# Changes to a minibinder against a GyrI-like protein

The target was a GyrI-like domain-containing protein from Tateyamaria, possibly one domain of the full protein.

Target sequence: MAEVVTLDALVLGGVRRRFPVVERLALIPSAFDALSVLQRRAGILVSGPETALYQIMGDDIEVTVGVPMDEMLPGFERFEIARARALWHRHRGPLAGLPQVYQMLHAEADAQGLTPTGIAREAYRIIAENDAHNVCDVYLDVE

Starting binder sequence: MKAKVTILRDNSPEAKEVAKKLADAFDPDSAEPVEVELEYNGKPVIFTVPVELDSNGKLFGYAQNRNGYVLAIIELED

Backbone model:
Amino acid sequence: MAEVVTLDALVLGGVRRRFPVVERLALIPSAFDALSVLQRRAGILVSGPETALYQIMGDDIEVTVGVPMDEMLPGFERFEIARARALWHRHRGPLAGLPQVYQMLHAEADAQGLTPTGIAREAYRIIAENDAHNVCDVYLDVE
Amino acid sequence: MKAKVTILRDNSPEAKEVAKKLADAFDPDSAEPVEVELEYNGKPVIFTVPVELDSNGKLFGYAQNRNGYVLAIIELED
């Protein structure tokens, strides 16, 4: 089940994009593609986990994708993510299961009387060719 | 049983050599994650190889560095 955890402050190096919510499935991959281009140019093979931070902004979604990074390499934008509380679930298996994870996290927030802030996070611990090996930490930020 | 190693995001000959070293070092019976030092992209890197159950309940290993980057998946073949 989901647990409330405290997330320490984090600095991501990466990219940020804003898309219409209704087009998010088609457009969000372009943010990950941009991050991939930056990492390839920088020669980074040892930074991880890749992290996505999503924030609903009315009819838009803001997507920040990056990796933990103390000193920004060329092309990486710095994003300081403040300490927060979140409901946490470690998802194992195919990423197609993530919508059900979010449904469960929102139900758990309601059950515990927690107020989601509108921020969600995904940390891709293991993304493998065999989806059974995938591990994604999912966080729903709460007040 | 023989270990099958899949290097993520790299199909180069260098990656295949790293895969052989990881397969040789993999110990699914170890109580502690095995530590492996490799040369990858011309640089020495240290990886640990924890063992876990996948979503189907099958045992697998993964090679990760100290920053959480996962280089490879290691599976036992029948």

All structures and binding effects described here were computed, not measured.

## L59->P and Y69->G

The first trial combined L59->P with Y69->G, ranked higher than the starting design, and was carried forward. Binder position 59 had no steady target contact as either residue. The binder's loop residue Y69 had rested against target L45 and V46, whereas G69 made a backbone-to-backbone hydrogen bond with target S47. Glycine's flexibility may have permitted this, although neither change was tested alone.

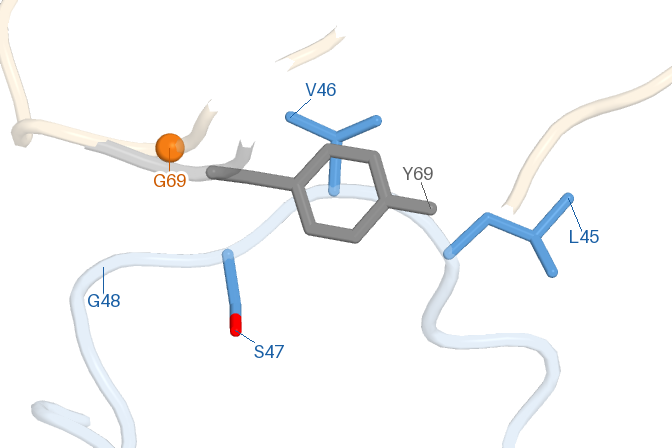
Y69->G near target L45, V46, S47 and G48, with the old side chain gray, the new one orange and target residues blue. Here and below, any dashes link polar atoms that lie close in one sampled model; a bond that most other predictions lack is treated as absent in the text.

## E52->W

E52->W ranked far lower than the best design so far. On the binder's fourth strand, E52 had formed salt bridges with target R90 and R92 and lain against V135. With tryptophan, the binder could not be placed reliably, plausibly because a bulky neutral ring suited the paired arginines poorly.

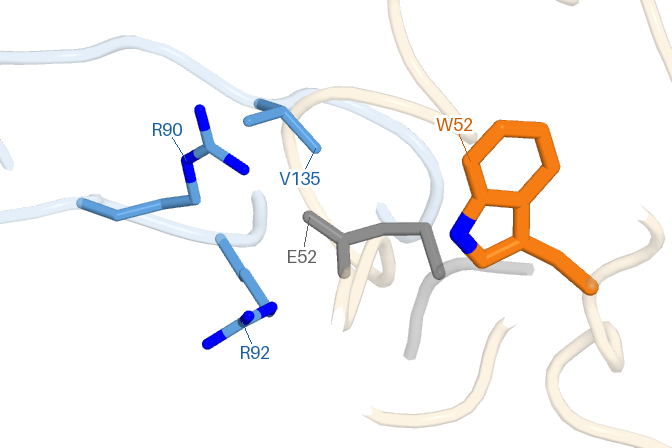
E52->W, overlaid on the earlier pose, beside target R90, R92 and V135.

## F60->Q

The calculation strongly disfavored F60->Q. The phenylalanine, on the binder's fifth strand, had covered target I126 and H133. Glutamine left the binding arrangement uncertain, suggesting that a polar amide could not replace the ring's nonpolar contact.

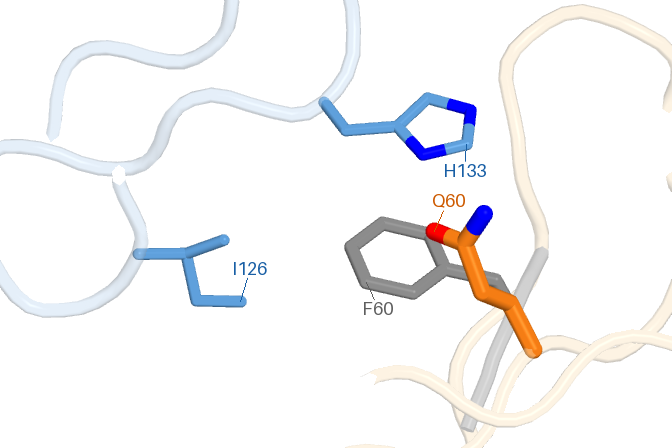
F60->Q beside target I126 and H133.

## S55->L

S55->L gave a poorer predicted binder. This binder loop position kept its backbone hydrogen bond with target A132, and leucine added contacts with target R92, G93 and A132. However, binder L8 lost contact with target A128, and binder G69 lost its bond to target S47. Accommodating the larger side chain may have cost more than it gained.

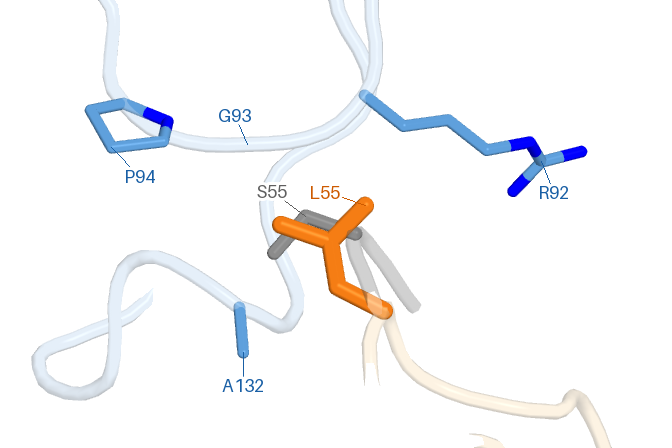
S55->L among target R92, G93, P94 and A132.

## N11->K

N11->K was predicted to be helpful and was retained. Neither residue at this binder loop position touched the target steadily, so the contacts did not explain the gain.

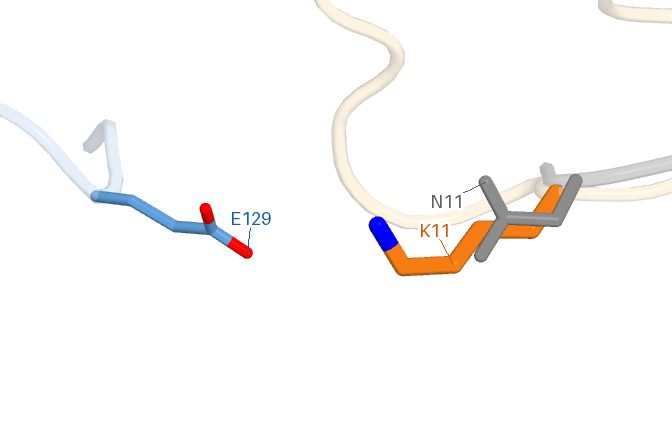
N11->K with target E129.

## D54->N, N65->Q, N67->P and E75->A

Together, D54->N, N65->Q, N67->P and E75->A ranked far lower, and no dependable complex emerged. Binder D54 had lain against target A132, and binder E75 had hydrogen-bonded to target H133. Binder N65 and N67 had only grazed the target, at V46 and at G48 and P49 respectively. Alanine could not preserve the side-chain bond to histidine, but its share of the loss was unknown.

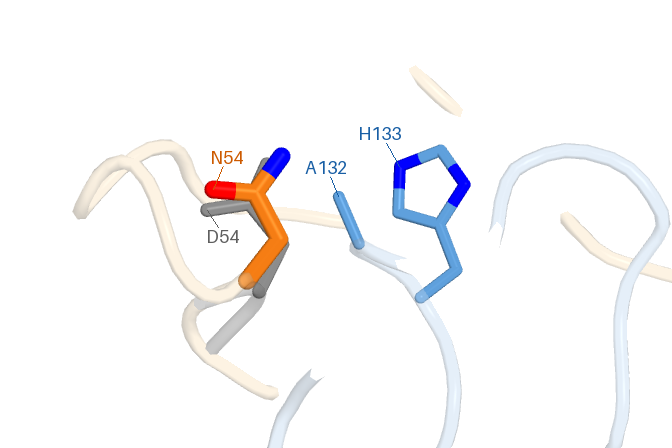
D54->N beside target A132 and H133.

## E52->Y, L53->Y, F60->Q and E75->Q

The combination of E52->Y, L53->Y, F60->Q and E75->Q was predicted to be very harmful, leaving the binder's placement unresolved. It removed the charge facing target R90 and R92 and the ring against target I126 and H133. It also altered binder L53, whose backbone had bonded to target R92, and binder E75, a partner of target H133. F60->Q alone had already caused a large loss.

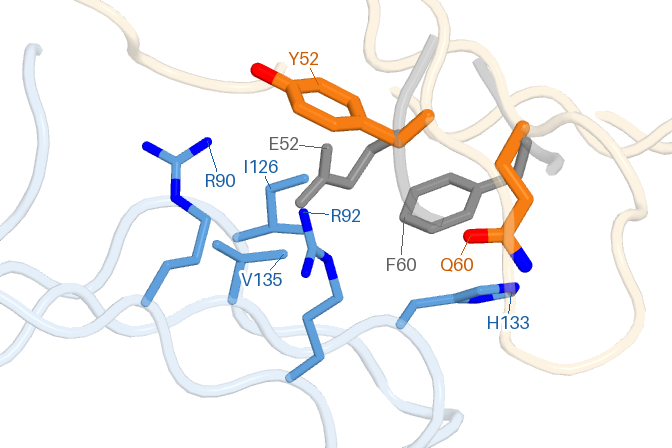
E52->Y and F60->Q, overlaid on the earlier pose, with target R90, R92, I126, H133 and V135.

## R9->N

R9->N ranked lower. From a binder loop, R9 had hydrogen-bonded to target Q39, leaned on L45 and formed a salt bridge with E50. Asparagine, short and neutral, kept none of these contacts, and new nonpolar contacts elsewhere did not compensate. Arginine's reach and charge probably both mattered.

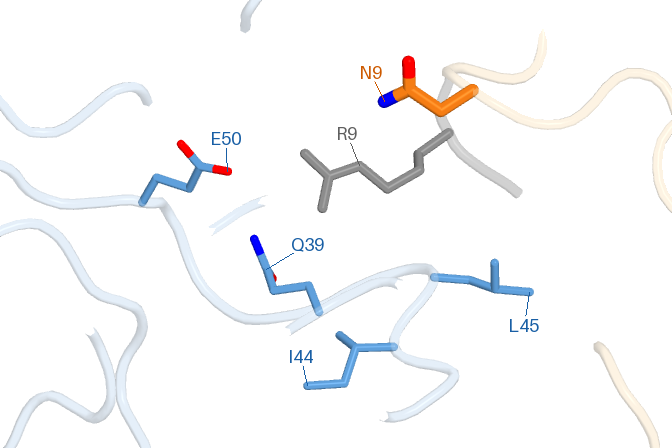
R9->N with target Q39, I44, L45 and E50.

## A25->Y

A25->Y was favored by the calculation, and this variant became the best design so far. Neither residue at this position in the binder's helix contacted the target steadily. Elsewhere, binder K11 gained a salt bridge with target E129, and binder N65 replaced G69 in bonding to the backbone of target S47. Any benefit was presumably indirect.

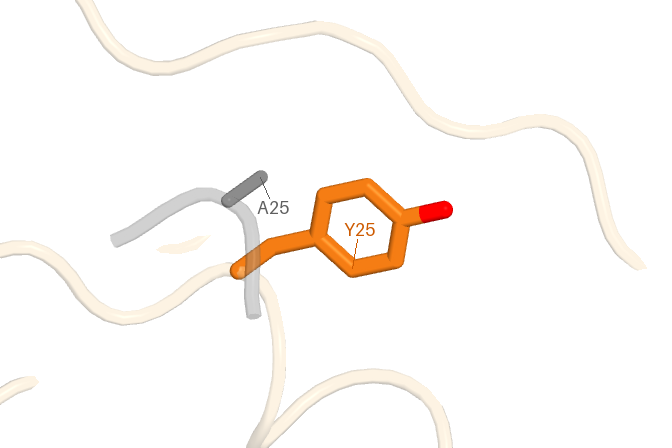
A25->Y, with no target residue close enough to be drawn.

## N41->Q, E52->H, D54->E and F60->Q

A much poorer predicted binder resulted from N41->Q, E52->H, D54->E and F60->Q, with no trustworthy docking arrangement. Binder N41 had been marginal to the interface, while binder D54 had touched target A132. Histidine lacked the negative charge that had paired with target R90 and R92, and F60->Q was again present, so the milder changes could not be judged.

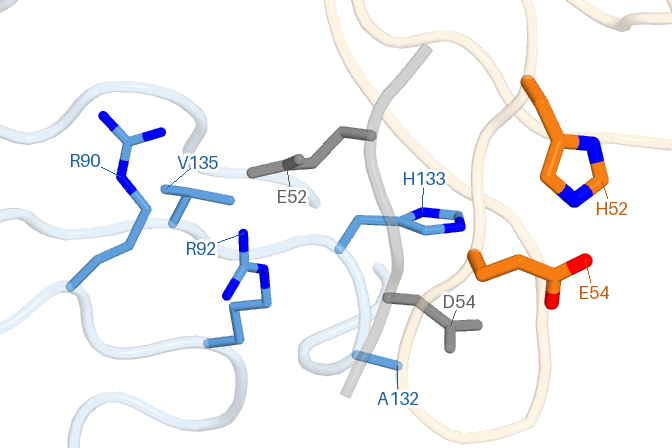
D54->E and E52->H, overlaid on the earlier pose, with target R90, R92, A132, H133 and V135.

## E52->M

The calculation disfavored E52->M. Methionine maintained contact with target V135 but lost the salt bridges to target R90 and R92. The penalty was smaller than with tryptophan, suggesting that a flexible chain fitted the space while still lacking the preferred charge.

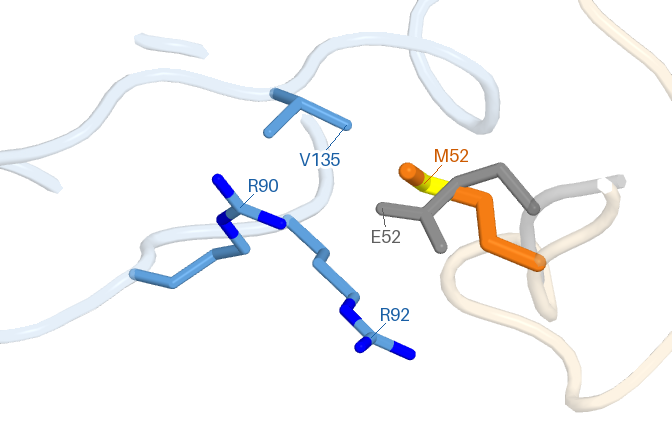
E52->M beside target R90, R92 and V135.

## A3->K, P13->E, K16->R and N65->L

A3->K, P13->E, K16->R and N65->L together ranked higher, and all were carried forward. Binder positions 3, 13 and 16 had no steady target contact before or after. At binder position 65, hydrogen bonds to the backbone of target V46 and S47 gave way to nonpolar contact with V46, a natural partner for leucine.

Binder G69 regained its bond with target S47, binder R9 switched its hydrogen bond from target Q39 to the I44 backbone, and binder K11 lost its salt bridge. No single change could be credited.

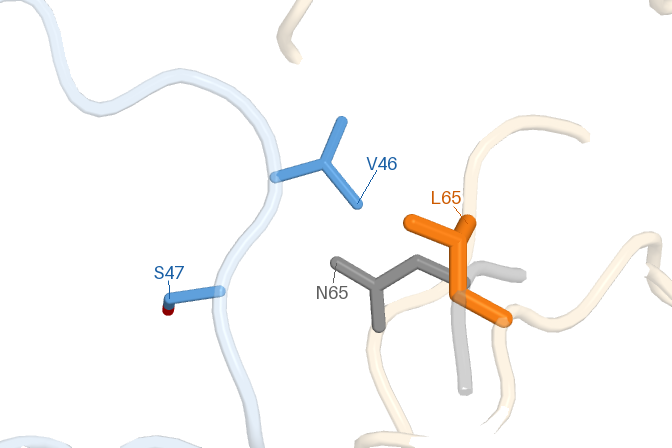
N65->L beside target V46 and S47.

## F60->N and Y62->M

Pairing F60->N with Y62->M was predicted to be very harmful. Both binder rings had lain against target I126, with F60 also reaching H133. Without them the model found no convincing complex, consistent with a need for aromatic cover there, although Y62->M was not tested separately.

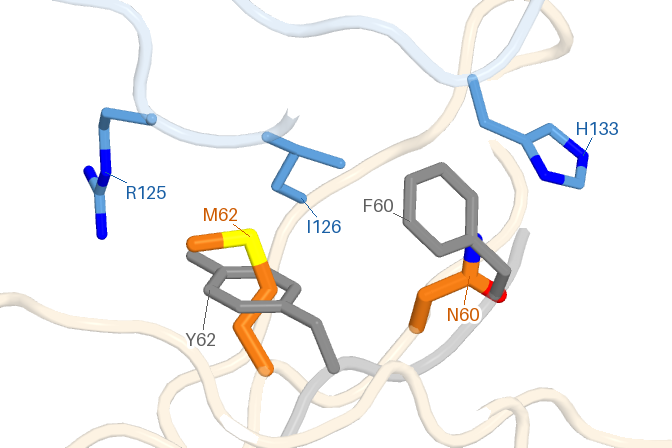
F60->N and Y62->M with target R125, I126 and H133.

## E52->K and L71->Y

E52->K with L71->Y ranked far lower and yielded no reliable placement. Lysine put a positive charge where glutamate had paired with target R90 and R92, making repulsion a likely contributor. Binder L71 had only brushed target V46, and the effect of enlarging it remained unknown.

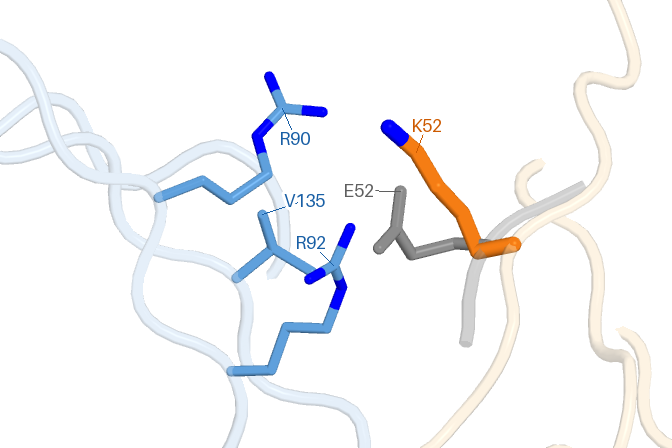
E52->K, overlaid on the earlier pose, beside target R90, R92 and V135.

## R9->M, D10->W, Y40->W and E75->D

R9->M, D10->W, Y40->W and E75->D were strongly disfavored as a set, and the binder shifted on the target. Binder M9 contacted target L45 and V46 but lost arginine's bonds to I44 and E50. Binder W10 gave up aspartate's contact with target L45, which binder W40 now touched. Binder D75 still hydrogen-bonded to target H133. The added nonpolar surface apparently did not replace the lost interactions.

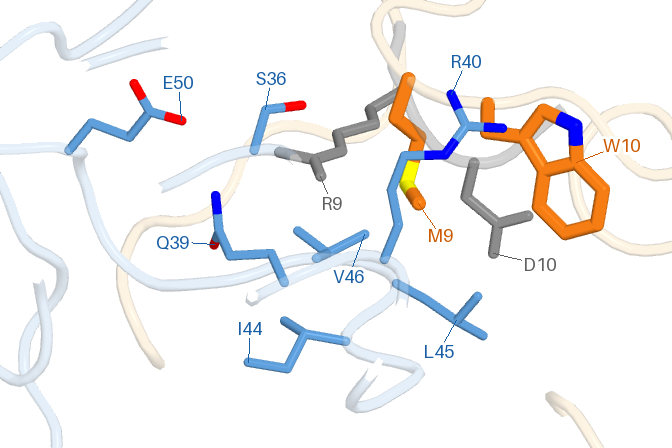
R9->M and D10->W with target S36, Q39, R40, I44, L45, V46 and E50.

## Y40->V and F60->Y

Y40->V with F60->Y produced a far poorer predicted binder. Binder position 40 touched the target only lightly as either residue. Binder Y60 kept the contacts with target I126 and H133 and added a hydrogen bond to the H133 backbone. Yet binder R9, E52 and L53 lost their bonds to target I44, R90 and R92, respectively. The extra hydroxyl may have disturbed the fit, but Y40->V could also have been responsible.

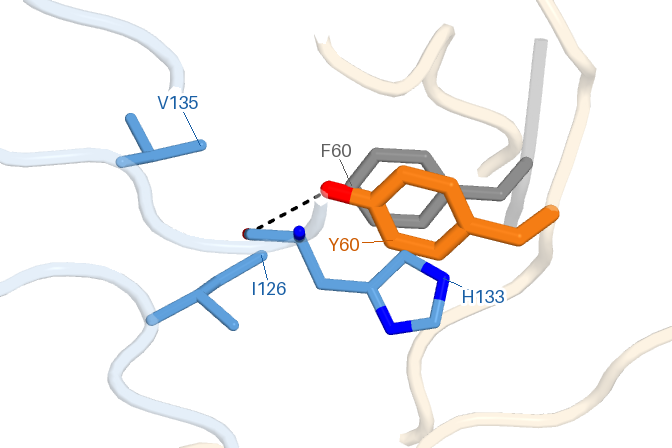
F60->Y beside target I126, H133 and V135.

## L8->F, L53->M, F60->L and E75->Q

L8->F, L53->M, F60->L and E75->Q ranked far lower, with the mode of binding left uncertain. Binder L8 had contacted target A128, the backbone of binder L53 had bonded to target R92, and binder F60 and E75 had both met target H133. Leucine at position 60 remained nonpolar but lacked a flat ring, one possible cause among several.

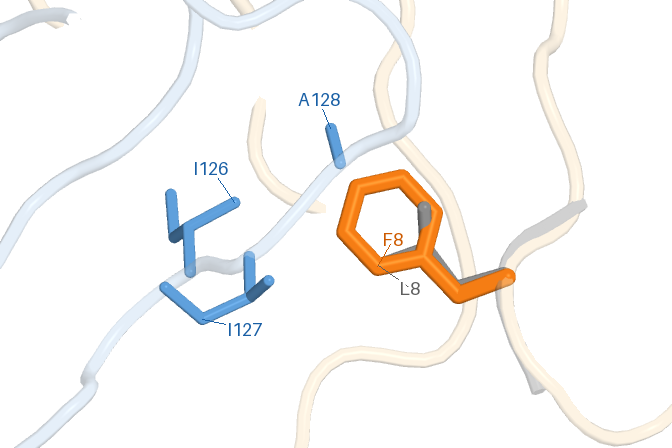
L8->F, overlaid on the earlier pose, near target I126, I127 and A128.

## The final design and the target's preferences

The best design overall carried A3->K, N11->K, P13->E, K16->R, A25->Y, L59->P, N65->L and Y69->G. It ranked far higher than the starting design, and its interface was predicted with confidence.

Final binder sequence: MKKKVTILRDKSEEAREVAKKLADYFDPDSAEPVEVELEYNGKPVIFTVPVELDSNGKPFGYAQLRNGGVLAIIELED

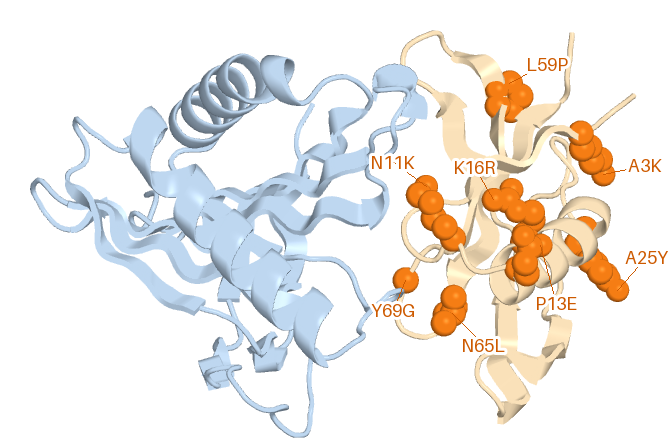
The final complex, with the target pale blue, the binder pale orange and side chains that differ from the start as orange spheres.

The predictions favored three main binder side chains: glutamate at 52 against target R90, R92 and V135; phenylalanine at 60 against target I126 and H133; and arginine at 9 reaching target E50 and the I44 backbone. Each was supported by a single-change trial. Binder Y62 against target I126 and binder E75 against target H133 accompanied them, but were changed only in combinations.

Along the target loop containing V46 and S47, the favored design placed leucine at binder position 65 and glycine at 69, although neither benefit was isolated. Small serine was preferred to leucine at binder position 55, beside target A132. The calculations argued against removing the charges at binder positions 9 and 52, replacing the ring at 60 with a polar amide, or adding contacts at the expense of those already in place.